The target was a putative adenylate kinase.

Target sequence: MIIAITGTPGTGKTEVAKLLAKELKWKLIELNKLAEEKNFYRGYDEERECKIVDINKLSREIKKMKENLILEGHFSHDMSCDLVIVLRCAIGELRKRMEKRGWPEQKIEENIEAEIMGICKEEAEDDDKDVLEIDTTGKTAENVTKEIKLKLKKGAII

Starting minibinder sequence: GREELIEELAEEVREEYGLSDRQYRRVLRLAKRAAELAEEDPEFMERADRVIERWYRERGEEAERAKRALLELQARVRAAQ

Predicted complex (target, then binder):
Amino acid sequence: MIIAITGTPGTGKTEVAKLLAKELKWKLIELNKLAEEKNFYRGYDEERECKIVDINKLSREIKKMKENLILEGHFSHDMSCDLVIVLRCAIGELRKRMEKRGWPEQKIEENIEAEIMGICKEEAEDDDKDVLEIDTTGKTAENVTKEIKLKLKKGAII
Amino acid sequence: GREELIEELAEEVREEYGLSDRQYRRVLRLAKRAAELAEEDPEFMERADRVIERWYRERGEEAERAKRALLELQARVRAAQ
């Protein structure tokens, strides 16, 4: 069983993924970390000055793992998985979270507009996967994790 | 209506940019979402282009084609208004 946690930066993906994996006793895979550890890159983007992640190599590595997994990363919904959980957050609160992190205003605006468009949700729904949206507004990561577990039990996933 | 127009223009862009079925579906859904938001905020269509240019982070030549296709579709939708 493989569950992907995705969402706009600032929605709490990493903390929720860590808590969920711990409570389910499932393995957590942080996709950027895995790409770095395995050197799963296929080039370099000169304009962005960053390495280009090889999605196909990541996907094949995930398929080799014969255990229950929680995948974390903003492109985790592009992995081969059974369920995608899309974390959402109200724009006002999301902006405050990003400001508290000290992000530049341009980076904040880009992510706020991405959340308004719902890019993560729209991309997740194209993959013939079950998609579960969870609103994180006004909730702790623990409360969000409890809500996810309840929905997983009702869906007989766990 | 508007969704039918977007679908028609998206098919043209699909052929011109050589989009896969997955890329086409994502491009179409995002264009429809942007058009929906632009009804309540007419200036959103231009902001959507900036978001797409920055946010669409799939890697490589295929991702770049899909990004350009979506931006072109947005431009055609605006011109058809």
């Amino acid at each position: 069983m493989i569950i992907a946690i995705t969402g706009t930066p600032g929605t709490g993906k990493t903390e929720v993924a860590k808590l969920l994996a711990k409570e389910l006793k499932w393995k957590l895979i942080e996709l950027n970390k895995l790409a770095e550890e395995k050197n799963f890159y296929r080039g370099y983007d000169e304009e962005r000055e960053c390495k280009i992640v090889d999605i196909n190599k990541l996907s094949r590595e995930i398929k080799k793992m014969k255990e229950n997994l929680i995948l974390e990363g903003h492109f985790s919904h592009d992995m081969s998985c059974d369920l995608v959980i899309v974390l959402r957050c109200a724009i006002g609160e999301l902006r405050k979270r990003m400001e508290k992190r000290g992000w530049p205003e341009q980076k904040i605006e880009e992510n706020i507009e991405a959340e308004i468009m719902g890019i993560c949700k729209e991309e997740a729904e194209d993959d013939d996967k079950d998609v579960l949206e969870i609103d994180t507004t006004g909730k702790t990561a623990e409360n969000v994790t409890k809500e996810i577990k309840l929905k997983l039990k009702k869906g007989a996933i766990i | 209506g508007r969704e039918e127009l977007i679908e028609e223009l998206a098919e043209e862009v699909r052929e011109e940019y050589g989009l896969s079925d997955r890329q086409y579906r994502r491009v179409l859904r995002l264009a429809k979402r942007a058009a929906e938001l632009a009804e309540e905020d007419p200036e959103f269509m231009e902001r959507a282009d900036r978001v797409i240019e920055r946010w669409y982070r799939e890697r490589g030549e295929e991702a770049e084609r899909a990004k350009r296709a979506l931006l072109e579709l947005q431009a055609r939708v605006r011109a058809a208004q």

All structures and outcomes below were computed, and no binding was measured.

Round 1 combined the binder mutations R26L, L30A, Y56E and R57E. In the starting design, R26 formed salt bridges with target D78 and D126, L30 lay against target I119 and E122, Y56 grazed target E123, and R57 touched target H74 near the like-charged R48. The variant underperformed severely in silico, and the starting design remained the parent. No reliable complex was predicted. Trimming a hydrophobic contact while adding acids near an acidic surface may have been responsible, but the mutations could not be separated.

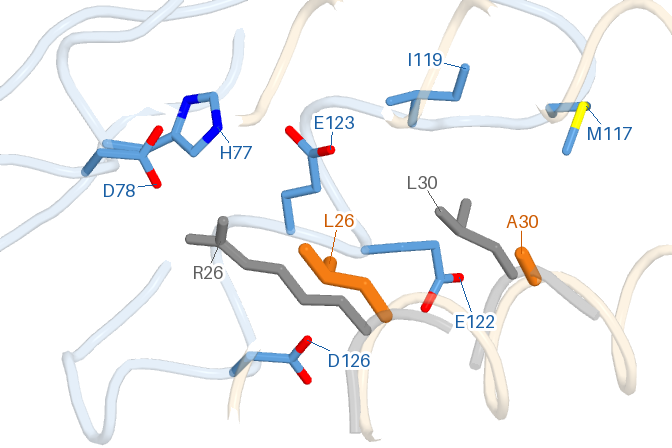
R26L and L30A laid onto the parent's pose near target D78, I119, E122 and D126, with old side chains in gray, new ones in orange and target residues in blue. Throughout, dashed lines are the polar contacts of just the one model drawn; the discussion ignores those that don't recur across predictions.

Round 2 paired R26Y, in the binder's second helix, with R54Q, in its third. R26 had bridged to target D78 and D126, and R54 to target E110. The modelled interface improved greatly, and this variant became the parent. Y26 rested against target E122 and E123, while Q54 still touched E110. Binder R22 took over the salt bridges to D78 and D126 and hydrogen-bonded to the target backbone at E123. The tyrosine may have supplied a broad packing surface while leaving those acids to R22, although this round did not isolate it.

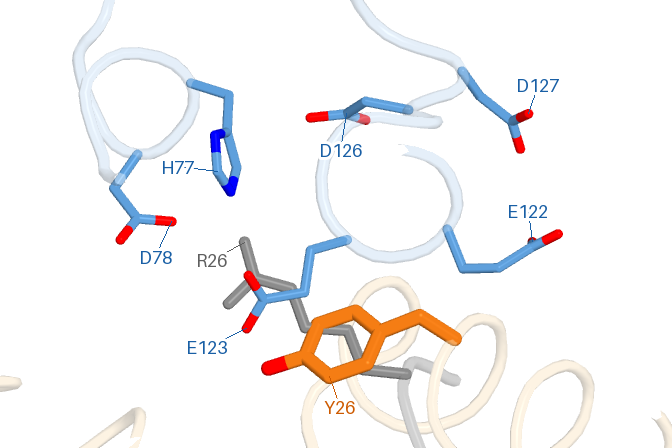
R26Y beside target D78, E122, E123 and D126.

In round 3, R25S replaced a binder arginine paired with target D127, and R57Q replaced a loop arginine lying against target R48. The pair was predicted to be tolerated, without a gain, and the parent was kept. S25 made no lasting target contact, and Q57 still touched R48. The D127 salt bridge therefore appeared dispensable, perhaps because exposed ion pairs compete with water.

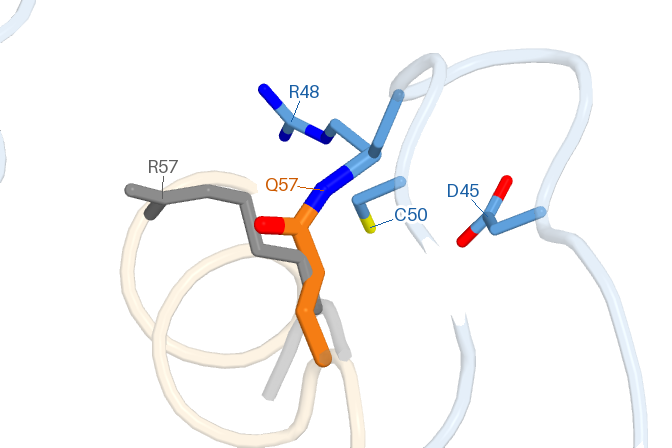
R57Q near target D45, R48 and C50.

Round 4 introduced A34G and V51A. Binder A34 only brushed target M117, whereas V51, in the third helix, sat against target E113, A114 and M117. The modelled interface deteriorated sharply, and neither mutation was adopted. The variant had no dependable binding pose, leaving no contacts to explain the result.

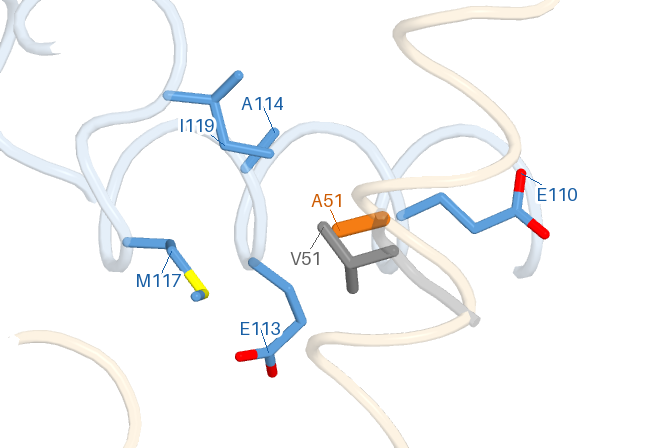
V51A facing target E113, A114 and M117.

Round 5 tested R29Q, L30V, R57K and R59I. Binder R29 made a salt bridge and a backbone hydrogen bond with target E122, and L30 touched target I119 and E122. In the binder loop, R57 met target R48, while R59 lay on target F75 and paired with D78 and E123. The set was predicted to be highly damaging and was discarded. Its placement on the target was uncertain. Removing positive charge at 29 and 59, both facing acids, was a plausible cause, though the shorter residue at 30 could also have contributed.

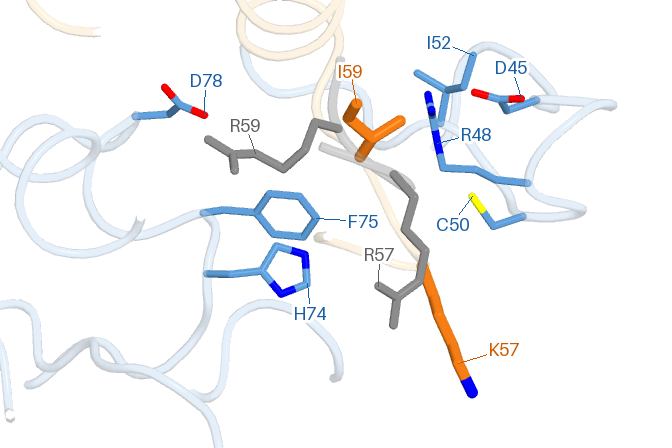
R59I and R57K near target R48, C50, F75 and D78.

Round 6 combined A34G and V51A with M45Y and E58S. Binder A34 and V51 bordered target M117 as before, M45 had no persistent target contact, and E58 touched target C50. This variant outperformed the parent in silico, and all four mutations were carried forward. A51 retained target E113 and A114, S58 stayed against C50, and neither G34 nor Y45 engaged the target. Comparison with round 4 suggested that M45Y, E58S or both changed how the other pair was accommodated. Removing an acid near an acid-rich target may have helped, but the contacts did not account for the reversal.

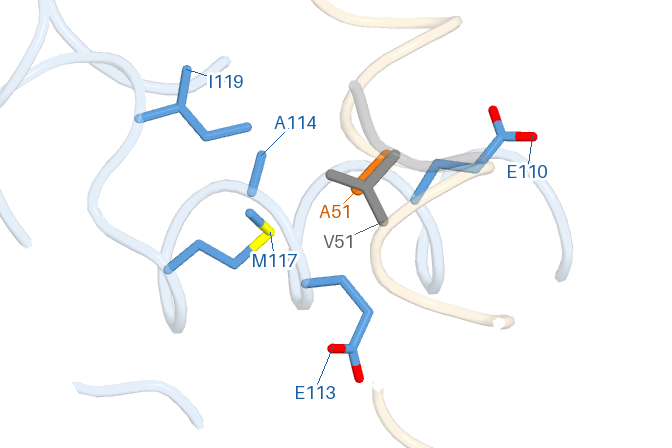
V51A with target E113, A114, M117 and I119.

Round 7 made the single reversion Y26R, replacing the binder tyrosine that lay against target E122 and E123. The modelled interface deteriorated, so Y26 stayed. R26 regained its salt bridges to target D78 and D126 and hydrogen-bonded to the E123 backbone, but no longer touched E122. Binder R22 now approached the like-charged target K129, and binder R59 left target F75. Aromatic packing seemed to suit this position better than another arginine competing for the same acids.

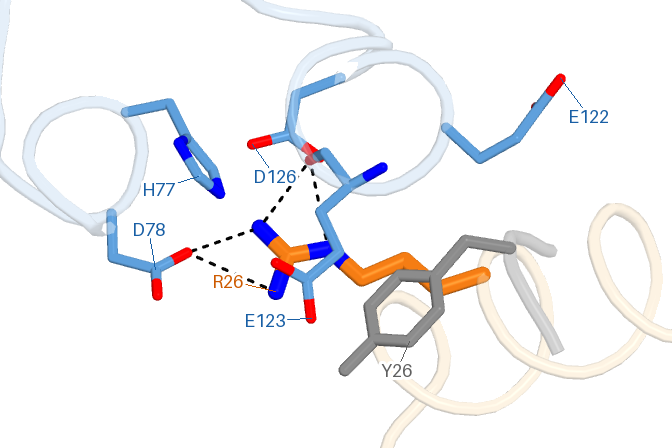
Y26R among target D78, E122, E123 and D126.

Round 8 tested E64Q, in the binder's fourth helix, where the glutamate made no sustained target contact. The mutation was predicted to be advantageous and entered the parent. Q64 also stayed clear of the target, but binder R57 gained a hydrogen bond to the backbone of target R48. The benefit was presumably indirect, arising from reduced negative charge or a small adjustment of the preceding loop.

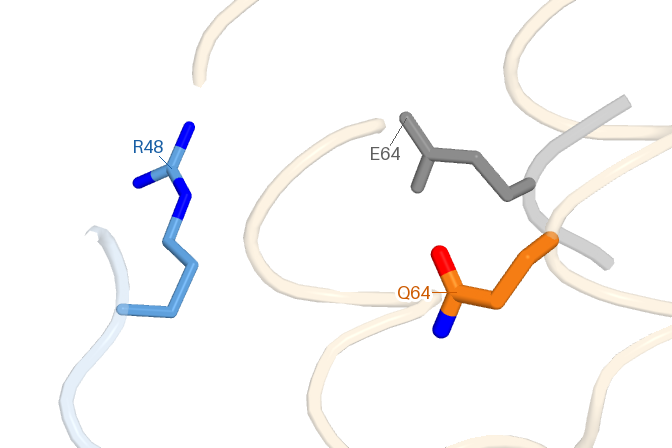
E64Q shown with target R48.

In round 9, Y26R was accompanied by A63G. Binder Y26 covered target E122 and E123, while A63, in the fourth helix, had no regular partner on the target. The variant fell far below the parent in silico and was dropped. R26 again paired with target D78 and D126, and binder R22 lost its hydrogen bond to the E123 backbone. Binder F44 and A51 also lost contact with target E113 and E110, respectively. G63 made no contact, but glycine may have loosened its helix and added to the cost of losing the tyrosine.

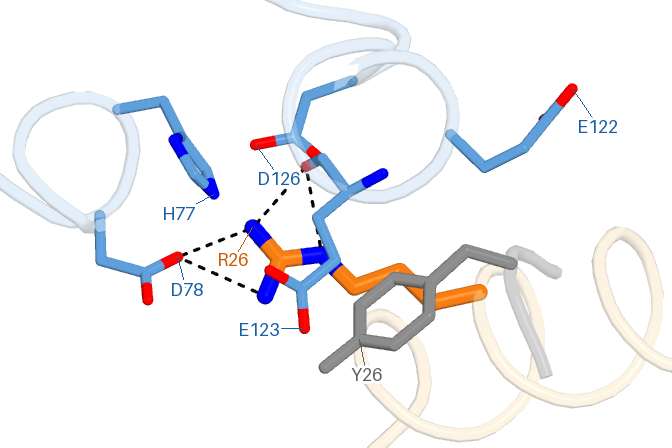
Y26R near target H77, D78, E122, E123 and D126.

Round 10 applied R25K to the binder arginine paired with target D127. The modelled interface was essentially unchanged, and R25 was retained. Lysine preserved the salt bridge, as expected for another long, positively charged side chain at an undemanding position.

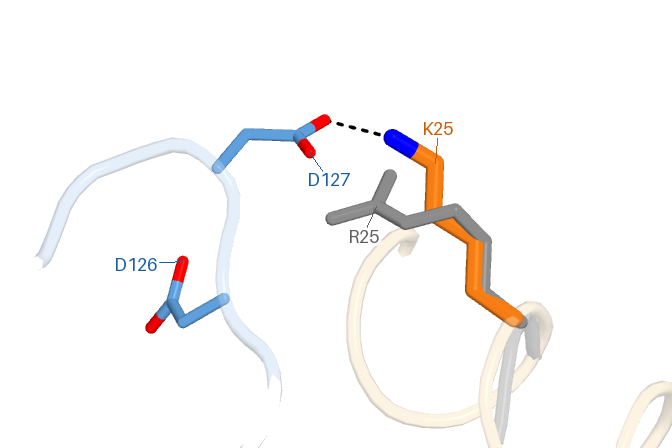
R25K beside target D126 and D127.

Round 11 combined R29K and F44Y. Binder R29 held target E122 through both its side chain and its backbone, and F44 lay across target E113 and M117. These mutations were predicted to be tolerated but offered no advantage, so the parent stood. K29 touched E122 without the salt bridge or hydrogen bond, and Y44 kept the contacts of the phenylalanine. Binder R33, L37 and A48 lost contact with target M117, while binder Y56 reached target I119. The polar bonds of R29 thus seemed nonessential here, and either aromatic ring appeared to fit at 44.

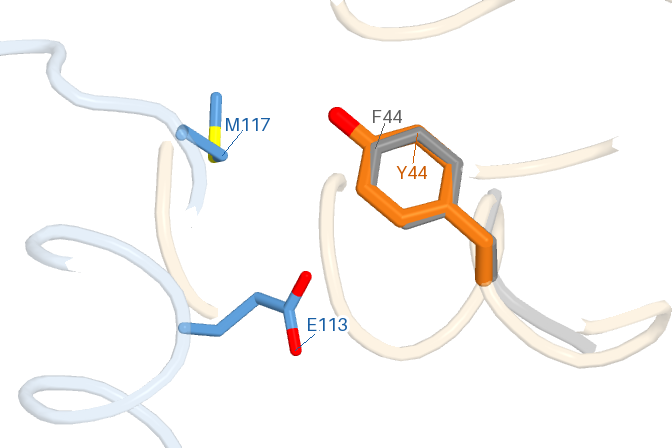
F44Y against target E113 and M117.

Round 12 examined R59T alone. This binder loop arginine lay on target F75 and formed salt bridges with target D78 and E123. The modelled interface deteriorated markedly, and R59 was kept. T59 made only a hydrogen bond from its backbone to target R48, and neighbouring binder S58 lost its bond to the target K51 backbone. Threonine probably lacked both the reach and the charge to span the aromatic ring and the acids, consistent with the loss when isoleucine occupied this position in round 5.

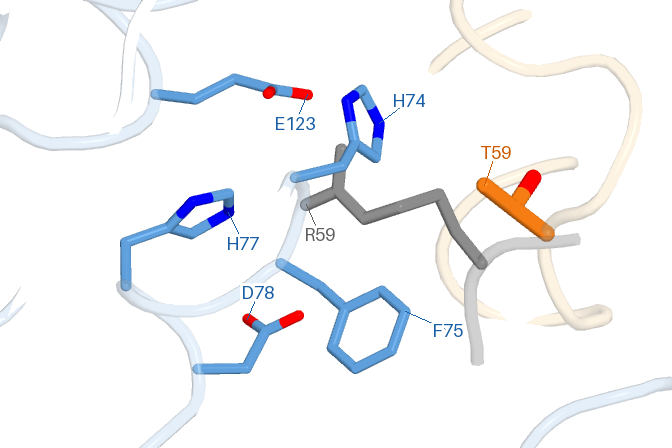
R59T near target F75, D78 and E123.

Round 13 restored two starting residues through Y26R and Q54R. Binder Y26 had touched target E122 and E123, and Q54 had touched target E110. The variant underperformed in silico and was not retained. R26 resumed its salt bridges, while R54 paired with target E110 and touched K107. Binder R22 and S58 lost hydrogen bonds to the target backbone. Because Y26R alone had been similarly harmful in round 7, it could explain the decline, leaving the preference at 54 unresolved.

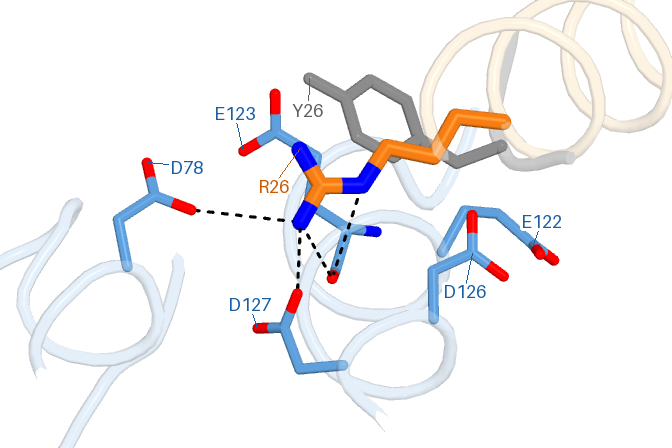
Y26R with target D78, E122, E123, D126 and D127.

Round 14 introduced Y26H, R33Y, L37K and F44L. Binder Y26 faced target E122 and E123, and the other three residues surrounded target M117. R33 also hydrogen-bonded to the backbone of target I116, L37 touched I116, and F44 touched target E113. The combination was predicted to be severely damaging, and the parent was unchanged. No trustworthy pose emerged. Disruption of the largely hydrophobic enclosure around I116 and M117 was a likely cause, though no individual mutation could be blamed from this round.

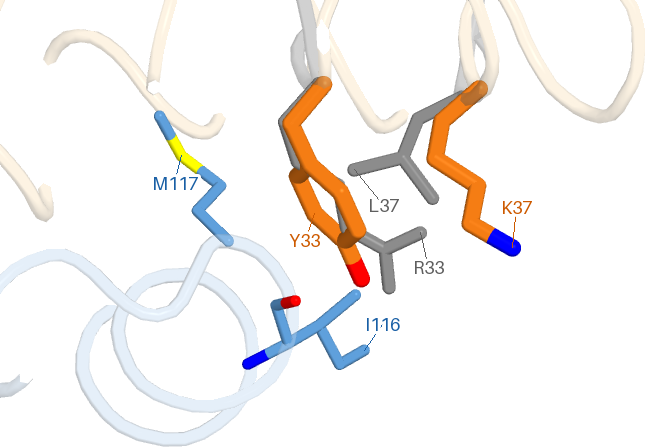
R33Y and L37K laid onto the parent's pose beside target I116 and M117.

Round 15 isolated R33Y, replacing the binder arginine that lay along target M117 and bonded to the I116 backbone. The variant underperformed by a wide margin in silico and was set aside. Again the complex could not be modelled with confidence, so this mutation might have sufficed for the round 14 result. A rigid ring probably could not reproduce the flexible stem and hydrogen-bonding tip of arginine.

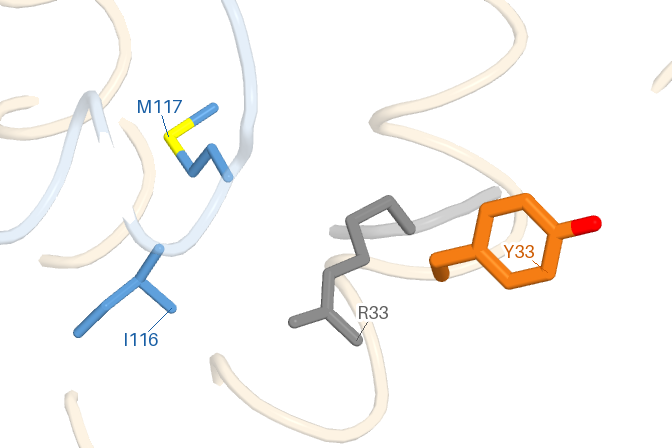
R33Y laid onto the parent's pose next to target I116 and M117.

Round 16 paired R25Q with E53K. Binder R25 formed a salt bridge with target D127, and binder E53, in the third helix, formed one with target R48. In silico, the variant was on a par with the parent, which was kept. Q25 had no stable target contact, and K53 merely skimmed target E47 and R48. Both ion pairs appeared to contribute little, even allowing a charge reversal at 53.

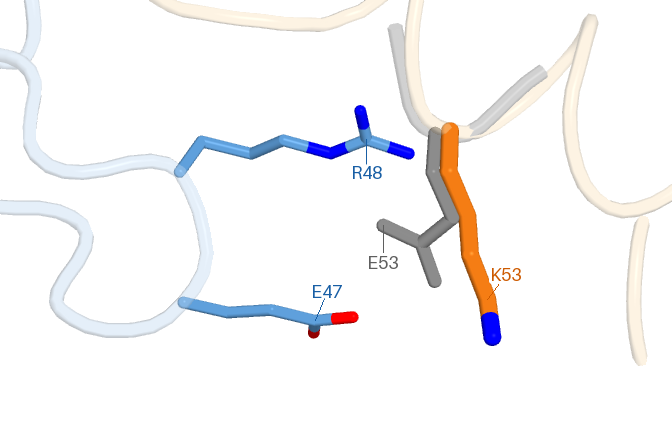
E53K near target E47 and R48.

Round 17 combined Y26R, A51V, K67M and Q74L. Binder Y26 touched target E122 and E123, and A51 nestled against target E110, E113 and A114. In the binder's fourth helix, K67 made no consistent contact and Q74 grazed target M117. The modelled interface deteriorated substantially, and none was adopted. R26 returned to target D78 and D126, V51 lost E110, M67 brushed target R48, and L74 made no lasting contact. Binder F44 and A48 lost target E113 and M117, respectively. Y26R probably explained part of the decline, but the remainder could not be assigned, particularly as earlier parents had accommodated V51.

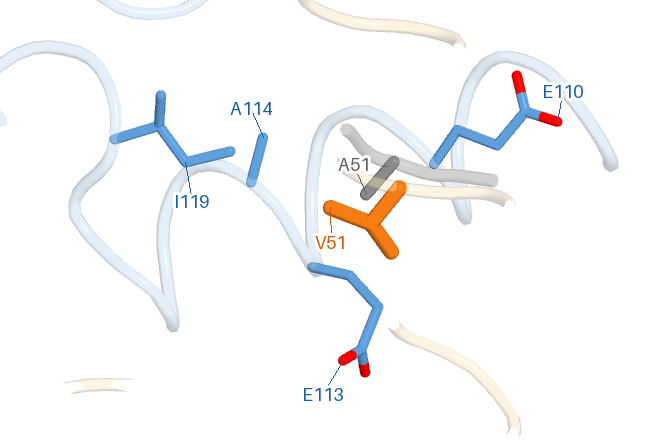
A51V facing target E110, E113 and A114.

Round 18 tested A51L, E53Q, R57H and R59A. Binder A51 sat against target E110, E113 and A114, E53 paired with target R48, R57 contacted target R48 and C50, and R59 engaged target F75, D78 and E123. The set was predicted to be strongly damaging and was not carried forward. No well-defined complex was obtained. Loss of R59 was a likely contributor given round 12, and leucine at 51 may have crowded the target helix.

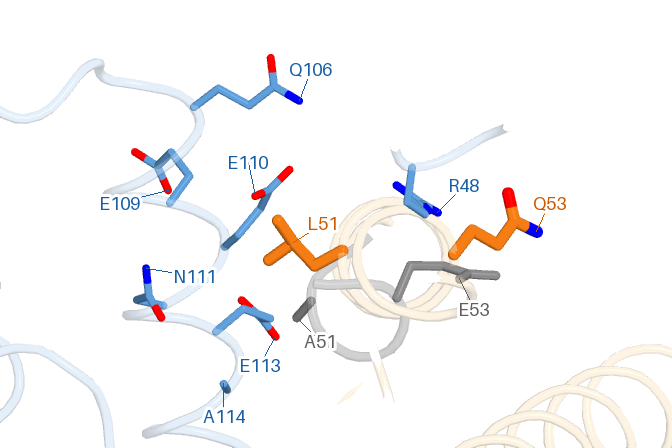
A51L and E53Q laid onto the parent's pose near target R48, E110, E113 and A114.

Round 19 combined L37I and R47M. Binder L37 touched target I116 and M117, and R47 formed a salt bridge with target E113. The variant greatly underperformed in silico, leaving the parent in place. I37 kept I116 but lost M117, while M47 touched target E109 and E113 without a charge to pair with them. Binder A48 also lost M117, and binder Y56 and S58 lost hydrogen bonds to target E123 and K51. Either the altered branching at 37 or the missing charge at 47 could have shifted the interface.

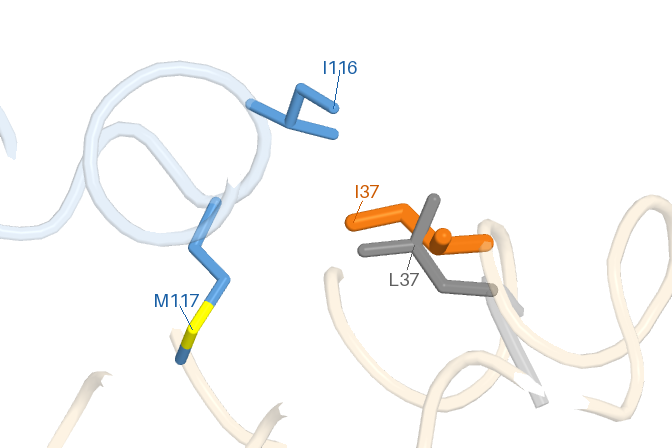
L37I beside target I116 and M117.

The best design overall was the round 8 variant, carrying R26Y, A34G, M45Y, V51A, R54Q, E58S and E64Q. It far outperformed the starting design in silico, and its interface was predicted with confidence.

Final sequence: GREELIEELAEEVREEYGLSDRQYRYVLRLAKRGAELAEEDPEFYERADRAIEQWYRSRGEEAQRAKRALLELQARVRAAQ

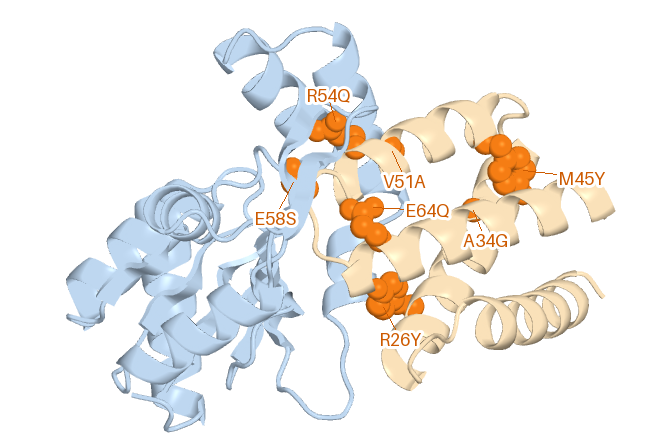
The final complex, with the target in pale blue, the binder in pale orange and side chains that differ from the start as orange spheres.

The predictions favored a binder that packed closely along the target helix from E110 to E123 and placed arginines at selected sites. The clearest preferences, each tested alone, were for binder R33 at target I116 and M117, binder R59 at target F75, D78 and E123, and tyrosine over arginine at binder position 26, against target E122 and E123. Evidence from combined mutations supported keeping binder L30 and L37 on the hydrophobic patch of target I116, M117 and I119, an aromatic residue at 44, a positive charge at 47 and a small side chain at 51. In the final model, binder R22 paired with target D126, W55 and Y56 hydrogen-bonded to target E123, and S58 bonded to the target backbone at K51 and V53. Neutral glutamine was preferred to glutamate at binder position 64, whereas positions 25 and 53 were permissive. The predictions argued against shortening R59, placing tyrosine at 33, or restoring arginine at 26 merely to add salt bridges.